# Lab notebook: an antibody Fv against a copper-binding protein from Nostocales

An arginine stood out at this site: a long, positively charged side chain on a strand whose neighbours were mostly greasy, methionine and phenylalanine among them. The target was a copper-binding protein from Nostocales, and the binder was an antibody Fv, one heavy and one light variable domain. All structures and all verdicts on binding below came from computation; nothing was measured at the bench.

Target sequence: MTAHEMAFRMSQSSVSPGKVDFLVTNTSEIPHEMAVIKTDLPVSKLPVINNGQLDKQKAGTLVGEINVSELKTGATKLLSLDLTPGNYLIISNLPGQFQAGMITQFTVK

Starting binder, heavy then light: VH: QVQLVQSGGGVVQPRRSLRLSCAASGFTFEYYSMHWVRQAPGKGLEWVAVIQRYVGLKYYADSVKGRFTVSRDNSKNTLYLQMNSLRAEDTSVYYCARLYTGFESLMGDEEPSDTWGQGTLVTVSS VL: QPVLTQPPSASGSPGQRVTISCSGSSSKILSTSVNWYQQLPGTAPKLLIYSNSNRPSGVPDRFSGSKSGTSASLAISGLQSEDEAVYYCAALDLSGSVRLVFGGGTKLTVL

Residues are numbered sequentially along each chain, not by an antibody scheme. The arginine is the target's Arg9. In the starting model the third heavy loop (CDR-H3) ran beside its strand, Met6 to Met10. The second heavy loop (CDR-H2) reached Val43, Gly52, Phe98 to Ala100 and Ile103. The light chain sat near two acids, Glu5 and Glu29. Each mutant was built on the running best, which at first was the starting design.

## 1. Heavy Leu57→Tyr

Leu57, in CDR-H2, packed on the target's Gly52 and Gln99. The replacement put a larger, aromatic side chain with a hydroxyl in its place.

This mutant is expected to be a much weaker binder, so the starting design remained the running best. The model did not settle on a believable placement, which leaves no new contacts to read. One inference is that tyrosine was too bulky for a spot that leucine filled.

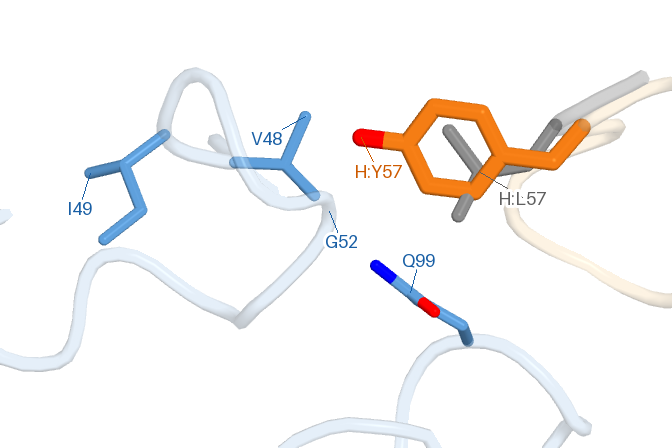
Heavy Leu57→Tyr, with the old side chain in gray, the new one in orange and the target's Val48, Ile49, Gly52 and Gln99 in blue. Throughout, dashed lines are the polar contacts of just the one model drawn; the text goes by what most predictions agree on, which may be fewer bonds.

## 2. Heavy Phe103→Leu + heavy Asp109→Val + light Ser33→Tyr

Phe103, in CDR-H3, packed on the target's Met6, Gln97 and Ala100. Asp109, further along that loop, only grazed Arg9. Light Ser33, in the first light loop (CDR-L1), lay at the margin of Met6 and Glu29.

The triple mutant is expected to be a weaker binder, and the running best was unchanged. Leu103 packed on Met102 alone, Val109 held nothing steadily, and Tyr33 rested on Ser28. Heavy Gly102 also lost a backbone hydrogen bond with Ala7. The smaller, non-aromatic side chain at 103 probably covered less surface, but the three replacements cannot be separated.

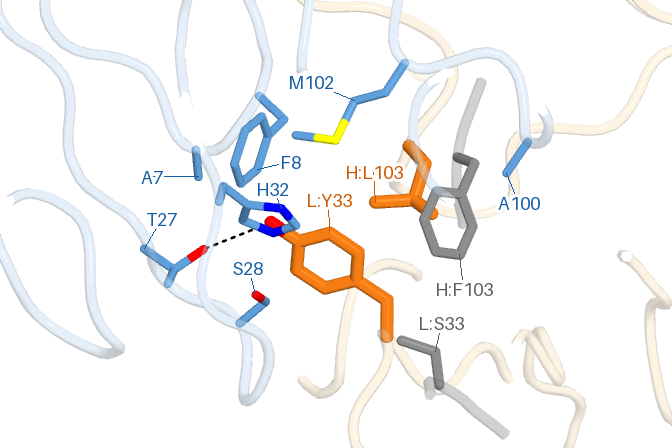
Heavy Phe103→Leu and light Ser33→Tyr, near the target's Ala7, Phe8, Thr27, Ser28, His32, Ala100 and Met102.

## 3. Heavy Glu110→Asn

Glu110, near the end of CDR-H3, met the target's Arg9 through a hydrogen bond from its own backbone. The replacement removed its negative charge and kept a polar side chain.

The mutant is expected to bind about as well as the running best, which was kept. Asn110 made the same backbone hydrogen bond to Arg9. Since the backbone did the work in both models, the identity of the side chain probably mattered little.

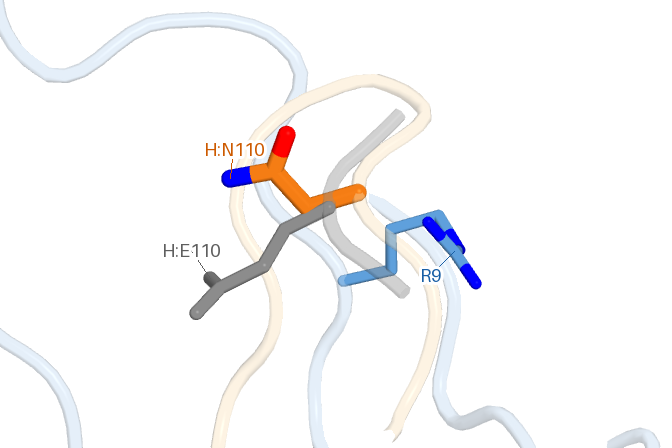
Heavy Glu110→Asn beside the target's Arg9.

## 4. Light Ser31→Gly

Ser31, in CDR-L1, came only marginally close to the target's Glu29 and Ile30. Glycine took away its small hydroxyl-bearing side chain.

No real change in binding is expected, and the running best stayed in place. Gly31 had the same marginal contacts. The serine side chain had apparently contributed little that could be lost.

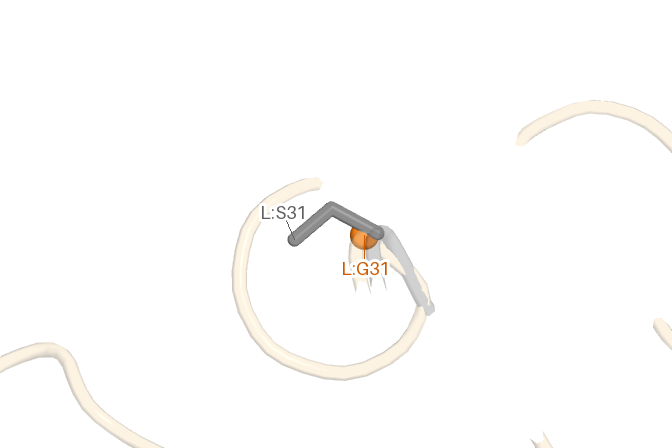
Light Ser31→Gly, with no target residue close enough to be drawn.

## 5. Heavy Arg53→Lys + heavy Ser105→Ile + heavy Gly108→Tyr

Arg53, in CDR-H2, and Ser105, in CDR-H3, each used a side chain to hydrogen-bond the backbone of the target's Ile103. Gly108, also in CDR-H3, made backbone hydrogen bonds with Arg9 and Met10.

This triple mutant is expected to be a stronger binder than the starting design, and it became the running best. The binder shifted on the target. Lys53 kept its hydrogen bond and packed on Ile103, while Ile105 settled among Met6, Phe8, Ile90, Ile91, Met102 and Thr104. Tyr108 only skimmed Phe8 and Met10. Leu106 gained packing on Glu5, but Gly102 lost its backbone bonds with Met6 and Ala7, and Phe103 lost Met6. A greasy side chain in a greasy pocket is a likely benefit, though this mutant alone cannot prove which replacement helped.

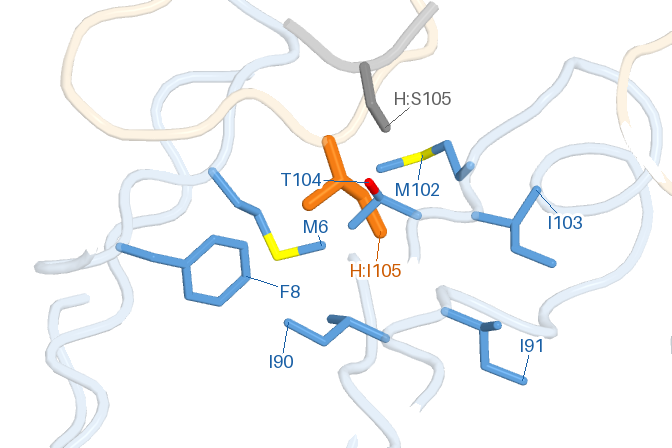
Heavy Ser105→Ile among the target's Met6, Phe8, Ile90, Ile91, Met102, Ile103 and Thr104.

## 6. Heavy Gly102→Thr

In the running best, Gly102 of CDR-H3 made only slight contact with the target's His4. Threonine added a branched side chain with a hydroxyl.

The mutant is expected to be a weaker binder, and was not carried forward. Thr102 packed on Glu5, and light Ser33 gained a hydrogen bond to that same acid, while heavy Leu106 lost its packing there. These contacts do not explain the decline. It may be that a side chain was simply unwelcome where the loop had none.

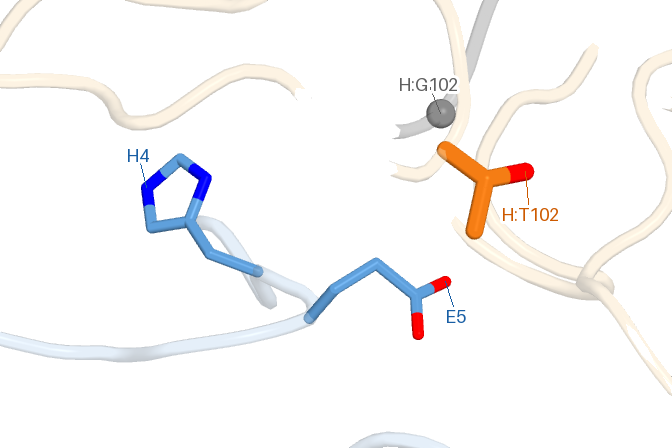
Heavy Gly102→Thr near the target's His4 and Glu5.

## 7. Light Asn52→Arg

Asn52, in the second light loop (CDR-L2), lay at the edge of the target's Ala3 and Glu29. The replacement was longer and positively charged.

The mutant is expected to be a stronger binder, and it became the running best. Arg52 packed on Glu29 and formed a salt bridge with it. Light Leu94 also gained packing on Gly96, while heavy Met107 lost Met10. Opposite charges offer the plainest explanation.

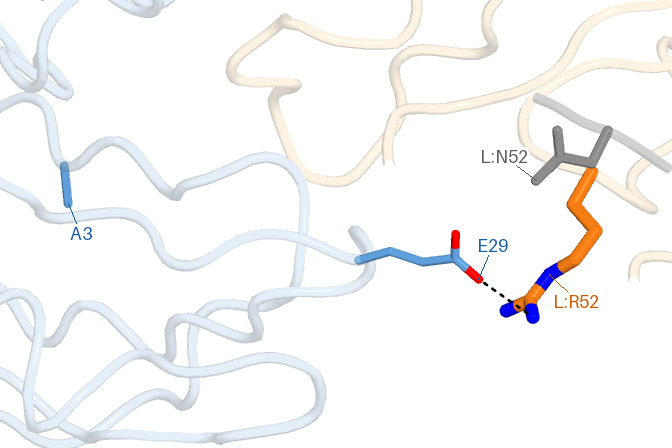
Light Asn52→Arg beside the target's Ala3 and Glu29.

## 8. Heavy Val55→Thr + heavy Leu106→Pro + heavy Tyr108→Leu

Val55, in CDR-H2, packed on the target's Val48. Leu106 lightly touched Glu5, Met6, Ala7 and Phe8, and Tyr108 packed on Arg9.

Together the replacements are expected to give a much weaker binder, so the running best stood. Thr55 moved to Phe98, while Pro106 and Leu108 held no steady contact. Phe103 gained a backbone hydrogen bond with Met102, and light Leu94 packed on Ala100. Against that, Lys53 lost Ile103, and Ile105 lost Met6 and Ile91. Proline's rigidity may have disturbed the loop, but the mutant does not isolate it.

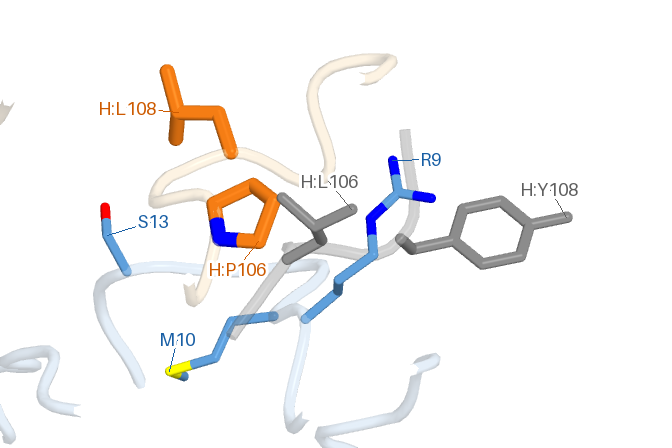
Heavy Tyr108→Leu and Leu106→Pro, with the old binder laid onto the new pose and the target's Arg9, Met10 and Ser13 drawn.

## 9. Heavy Tyr54→Leu + heavy Glu104→Met + heavy Tyr108→Leu

Tyr54, in CDR-H2, packed on the target's Val43 and Ile103. Glu104, in CDR-H3, brushed Gly101 and Met102, and Tyr108 packed on Arg9.

Here too a much weaker binder is expected, with no change to the running best. Leu54 kept both partners and added Gln105. Met104 still had only light contacts. Leu108 packed on Arg9 and Ser11 and made a backbone hydrogen bond with Met10. Losses were few: Ile105 from Ile91, and light Val98 from Ala100. The contacts do not account for so large a fall, and no single replacement can be blamed.

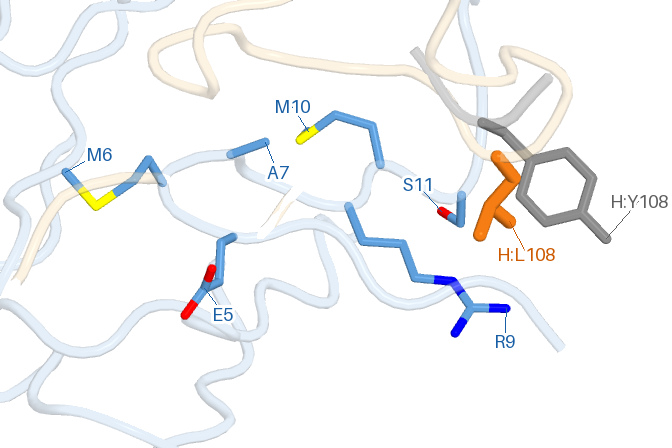
Heavy Tyr108→Leu near the target's Glu5, Met6, Ala7, Arg9, Met10 and Ser11.

## 10. Light Tyr50→Phe

Tyr50, a framework residue beside CDR-L2, had no steady target contact in the running best. Phenylalanine kept the ring and dropped the hydroxyl.

Binding is expected to be about the same, and the running best was retained. Phe50 just reached Thr2. The hydroxyl had no visible role at the interface, which fits the result.

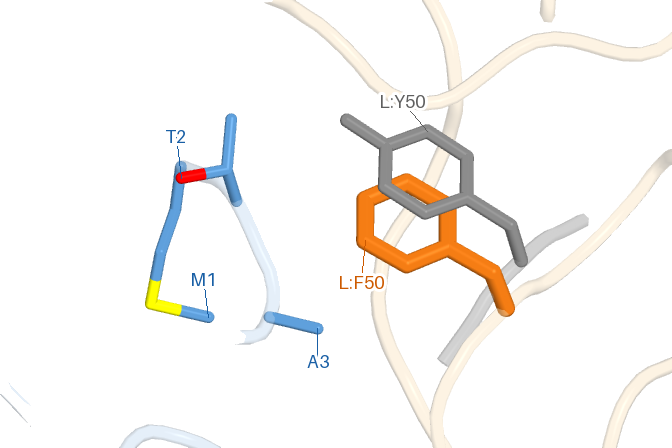
Light Tyr50→Phe near the target's Met1, Thr2 and Ala3.

## 11. Heavy Tyr31→Leu

Tyr31, in the first heavy loop (CDR-H1), made only passing contact with the target's Gln105. The replacement gave up both its ring and its hydroxyl.

The mutant is expected to match the running best, which was left as it was. Leu31 had no steady contact, while Tyr54 gained packing on Thr104. So slight a contact was probably a small thing to lose.

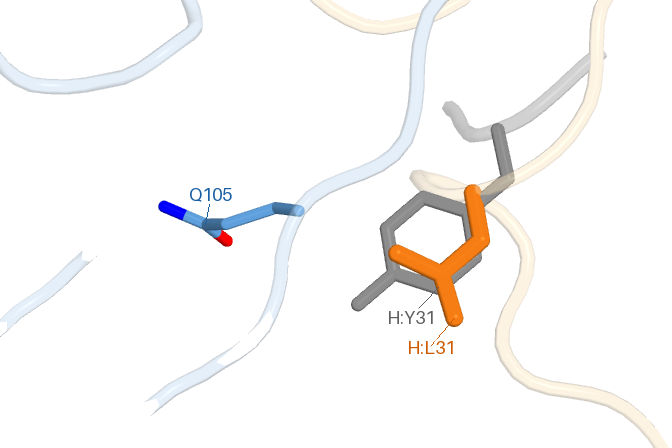
Heavy Tyr31→Leu near the target's Gln105.

## 12. Heavy Val55→Gly + heavy Leu106→Trp + heavy Tyr108→Ile

The three starting contacts were Val55 on the target's Val48, Leu106 lightly along Glu5 to Phe8, and Tyr108 on Arg9.

This combination is expected to be a weaker binder, and it was set aside. Gly55 did little more than approach Ser44, and Ile108 only neared Phe8. Trp106 packed on His4 and made a backbone hydrogen bond with Phe8. Tyr54 gained packing on Thr104 and a hydrogen bond to the backbone of Gln105, and Leu57 gained Phe98, but Lys53 lost Gly101. Losing side-chain cover at 55 and 108 may have outweighed the gains; the shares are unknown.

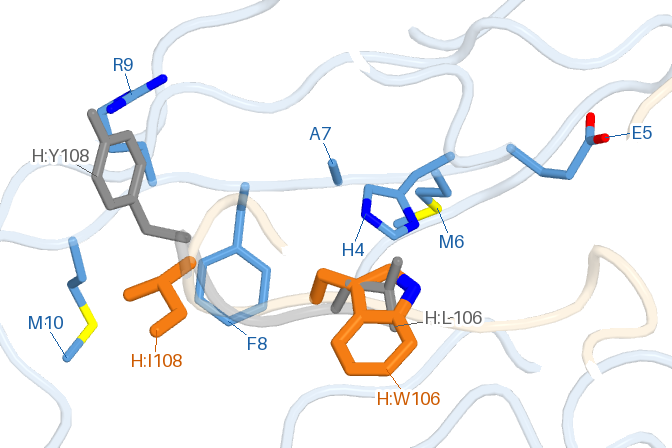
Heavy Leu106→Trp and Tyr108→Ile near the target's His4, Glu5, Met6, Ala7, Phe8, Arg9 and Met10.

## 13. Heavy Gln52→Leu + heavy Tyr108→His + light Leu92→Ile

Gln52, in CDR-H2, packed on the target's Gln99, and Tyr108 on Arg9. Light Leu92, in the third light loop (CDR-L3), barely met Ala100.

A much weaker binder is expected, and the running best held. Leu52 still packed on Gln99, His108 only approached Met10, and Ile92 made no steady contact. Tyr54 gained Thr104, Val55 gained Phe98 and Met107 gained Ser13, while Phe103 lost Gln97. The smaller ring at 108 may have covered Arg9 less well, but that is one suspect among three.

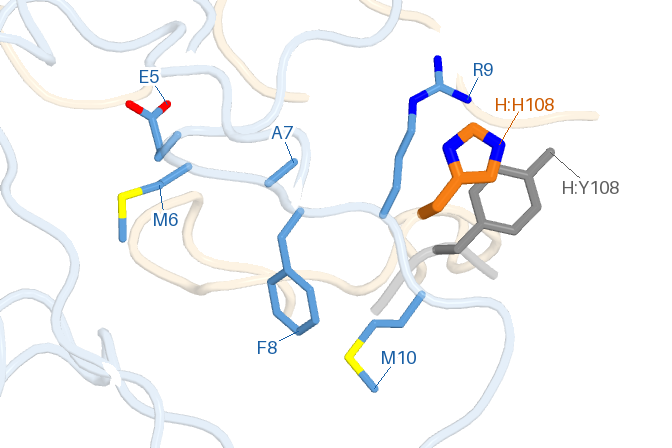
Heavy Tyr108→His near the target's Glu5, Met6, Ala7, Phe8, Arg9 and Met10.

## 14. Heavy Ile105→Ser

Ile105 sat in a largely greasy pocket formed by the target's Met6, Ile90, Ile91, Met102, Ile103 and Thr104. This replacement restored the serine of the starting design, on its own.

The mutant is expected to be a weaker binder, and Ile105 stayed in the running best. The binder shifted. Ser105 hydrogen-bonded the backbone of Ala7 and Ile103, paired backbone to backbone with Gly101, and packed on Ile103 and Thr104. Phe103 gained a backbone bond with Met102 and Tyr108 gained Ser11, while Lys53 lost Ile103. The added hydrogen bonds probably did not repay the lost greasy packing.

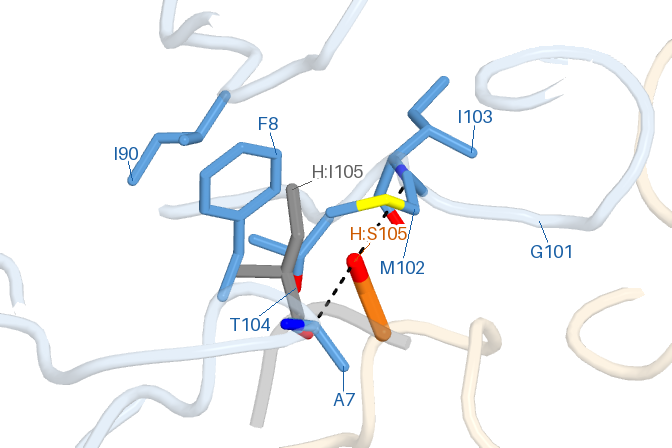
Heavy Ile105→Ser near the target's Ala7, Phe8, Ile90, Gly101, Met102, Ile103 and Thr104.

## 15. Heavy Leu106→Gly

Leu106 made only light contacts with the target's Glu5, Met6, Ala7 and Phe8. Glycine removed the side chain altogether.

The mutant is expected to be a stronger binder, and it became the running best. Gly106 formed backbone hydrogen bonds with Met6 and Phe8. Tyr108 gained Thr2, Glu110 gained His4 and Pro112 gained Ala3, although light Arg52 lost its salt bridge with Glu29 and light Leu94 lost Gly96. Without a side chain, the loop could probably lie better along the strand.

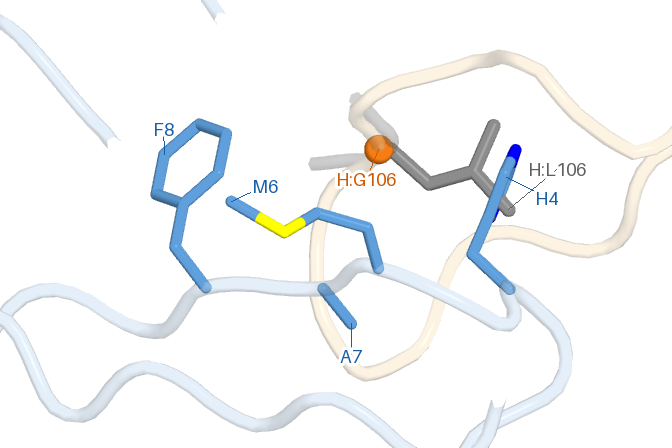
Heavy Leu106→Gly near the target's His4, Met6, Ala7 and Phe8.

## 16. Heavy Gly102→Asn

Gly102 now made slight contact with the target's Glu5. Asparagine brought a polar side chain to the same position where threonine had been tried.

The mutant is expected to be a much weaker binder, and Gly102 was kept. The binder shifted. Asn102 and Phe103 packed on Met6, Gln52 hydrogen-bonded the backbone of Phe98, and Glu110 regained its backbone bond to Arg9. But Ile105 lost Met6, Gly106 lost its backbone bond with Met6, and Met107 lost Phe8. As with threonine, added bulk at 102 is the likely problem.

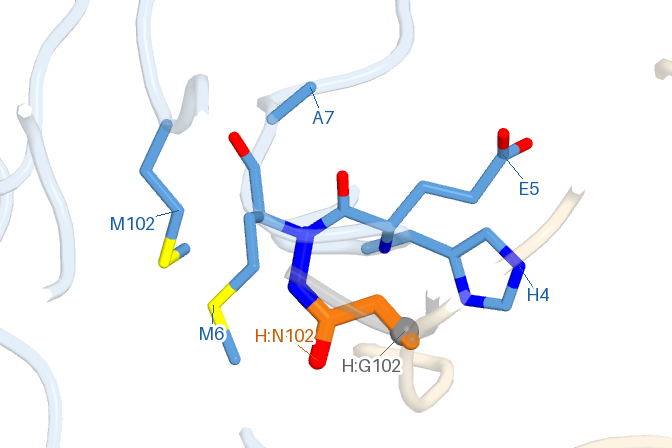
Heavy Gly102→Asn near the target's His4, Glu5, Met6, Ala7 and Met102.

## 17. Light Leu30→Pro

Leu30, in CDR-L1, only grazed the target's Glu29. Proline brought a smaller, more rigid residue.

The mutant is expected to be a much weaker binder, and the running best was unchanged. Pro30 had no steady contact. Heavy Tyr54 lost Gln105, heavy Glu110 lost His4, and light Ser51 lost its hydrogen bond to Glu5. Proline's stiffness may have disturbed the light loop, though the contacts alone do not explain so large an effect.

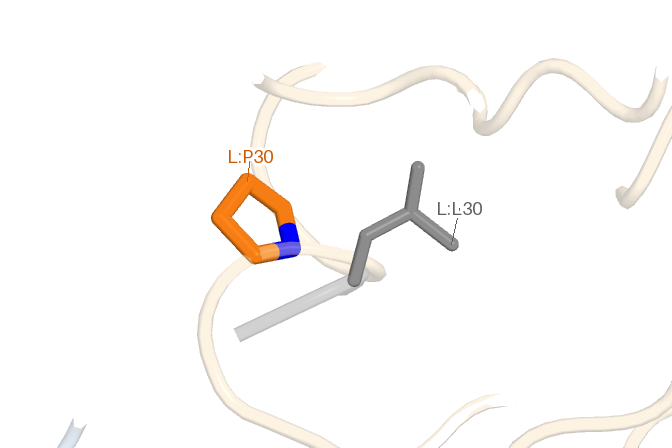
Light Leu30→Pro, with no target residue close enough to be drawn.

## The overall best

The best design was the mutant from entry 15. It carried heavy Arg53→Lys, Ser105→Ile, Leu106→Gly and Gly108→Tyr, plus light Asn52→Arg, and is predicted to be a much stronger binder than the starting design.

Final binder, heavy then light: VH: QVQLVQSGGGVVQPRRSLRLSCAASGFTFEYYSMHWVRQAPGKGLEWVAVIQKYVGLKYYADSVKGRFTVSRDNSKNTLYLQMNSLRAEDTSVYYCARLYTGFEIGMYDEEPSDTWGQGTLVTVSS VL: QPVLTQPPSASGSPGQRVTISCSGSSSKILSTSVNWYQQLPGTAPKLLIYSRSNRPSGVPDRFSGSKSGTSASLAISGLQSEDEAVYYCAALDLSGSVRLVFGGGTKLTVL

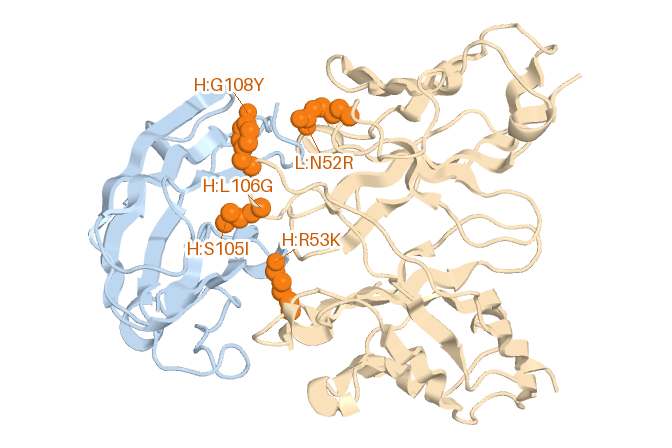
The whole final complex, with the target in pale blue, the binder in pale orange and the side chains that differ from the start as orange spheres.

## What this target wants from a binder

The predictions favor a heavy chain that carries most of the interface. Position 105 wants a greasy side chain for the pocket around Met6, Ile90, Ile91 and Met102; serine there was predicted weaker when tested alone. Position 106 favors glycine over leucine, with backbone bonds to Met6 and Phe8. Position 102 also favors glycine, since threonine and asparagine each lowered predicted binding.

Leucine suits position 57, and tyrosine should be avoided there. Phenylalanine at 103 and tyrosine at 108 look worth keeping: the latter touches Thr2 and Arg9 in the final model. Their replacements failed only in company, so that advice is tentative. So is the case for Lys53, which arrived with two other changes.

On the light chain, the acids Glu5 and Glu29 favor positive charge. Arg52 improved predicted binding by itself, and in the final model it pairs with Glu5 while Lys67 pairs with Glu29. Proline at light 30 is best avoided. Heavy 31 and 110 and light 31 and 50 tolerated the single changes tried in earlier backgrounds, so they offer room to vary but little predicted gain.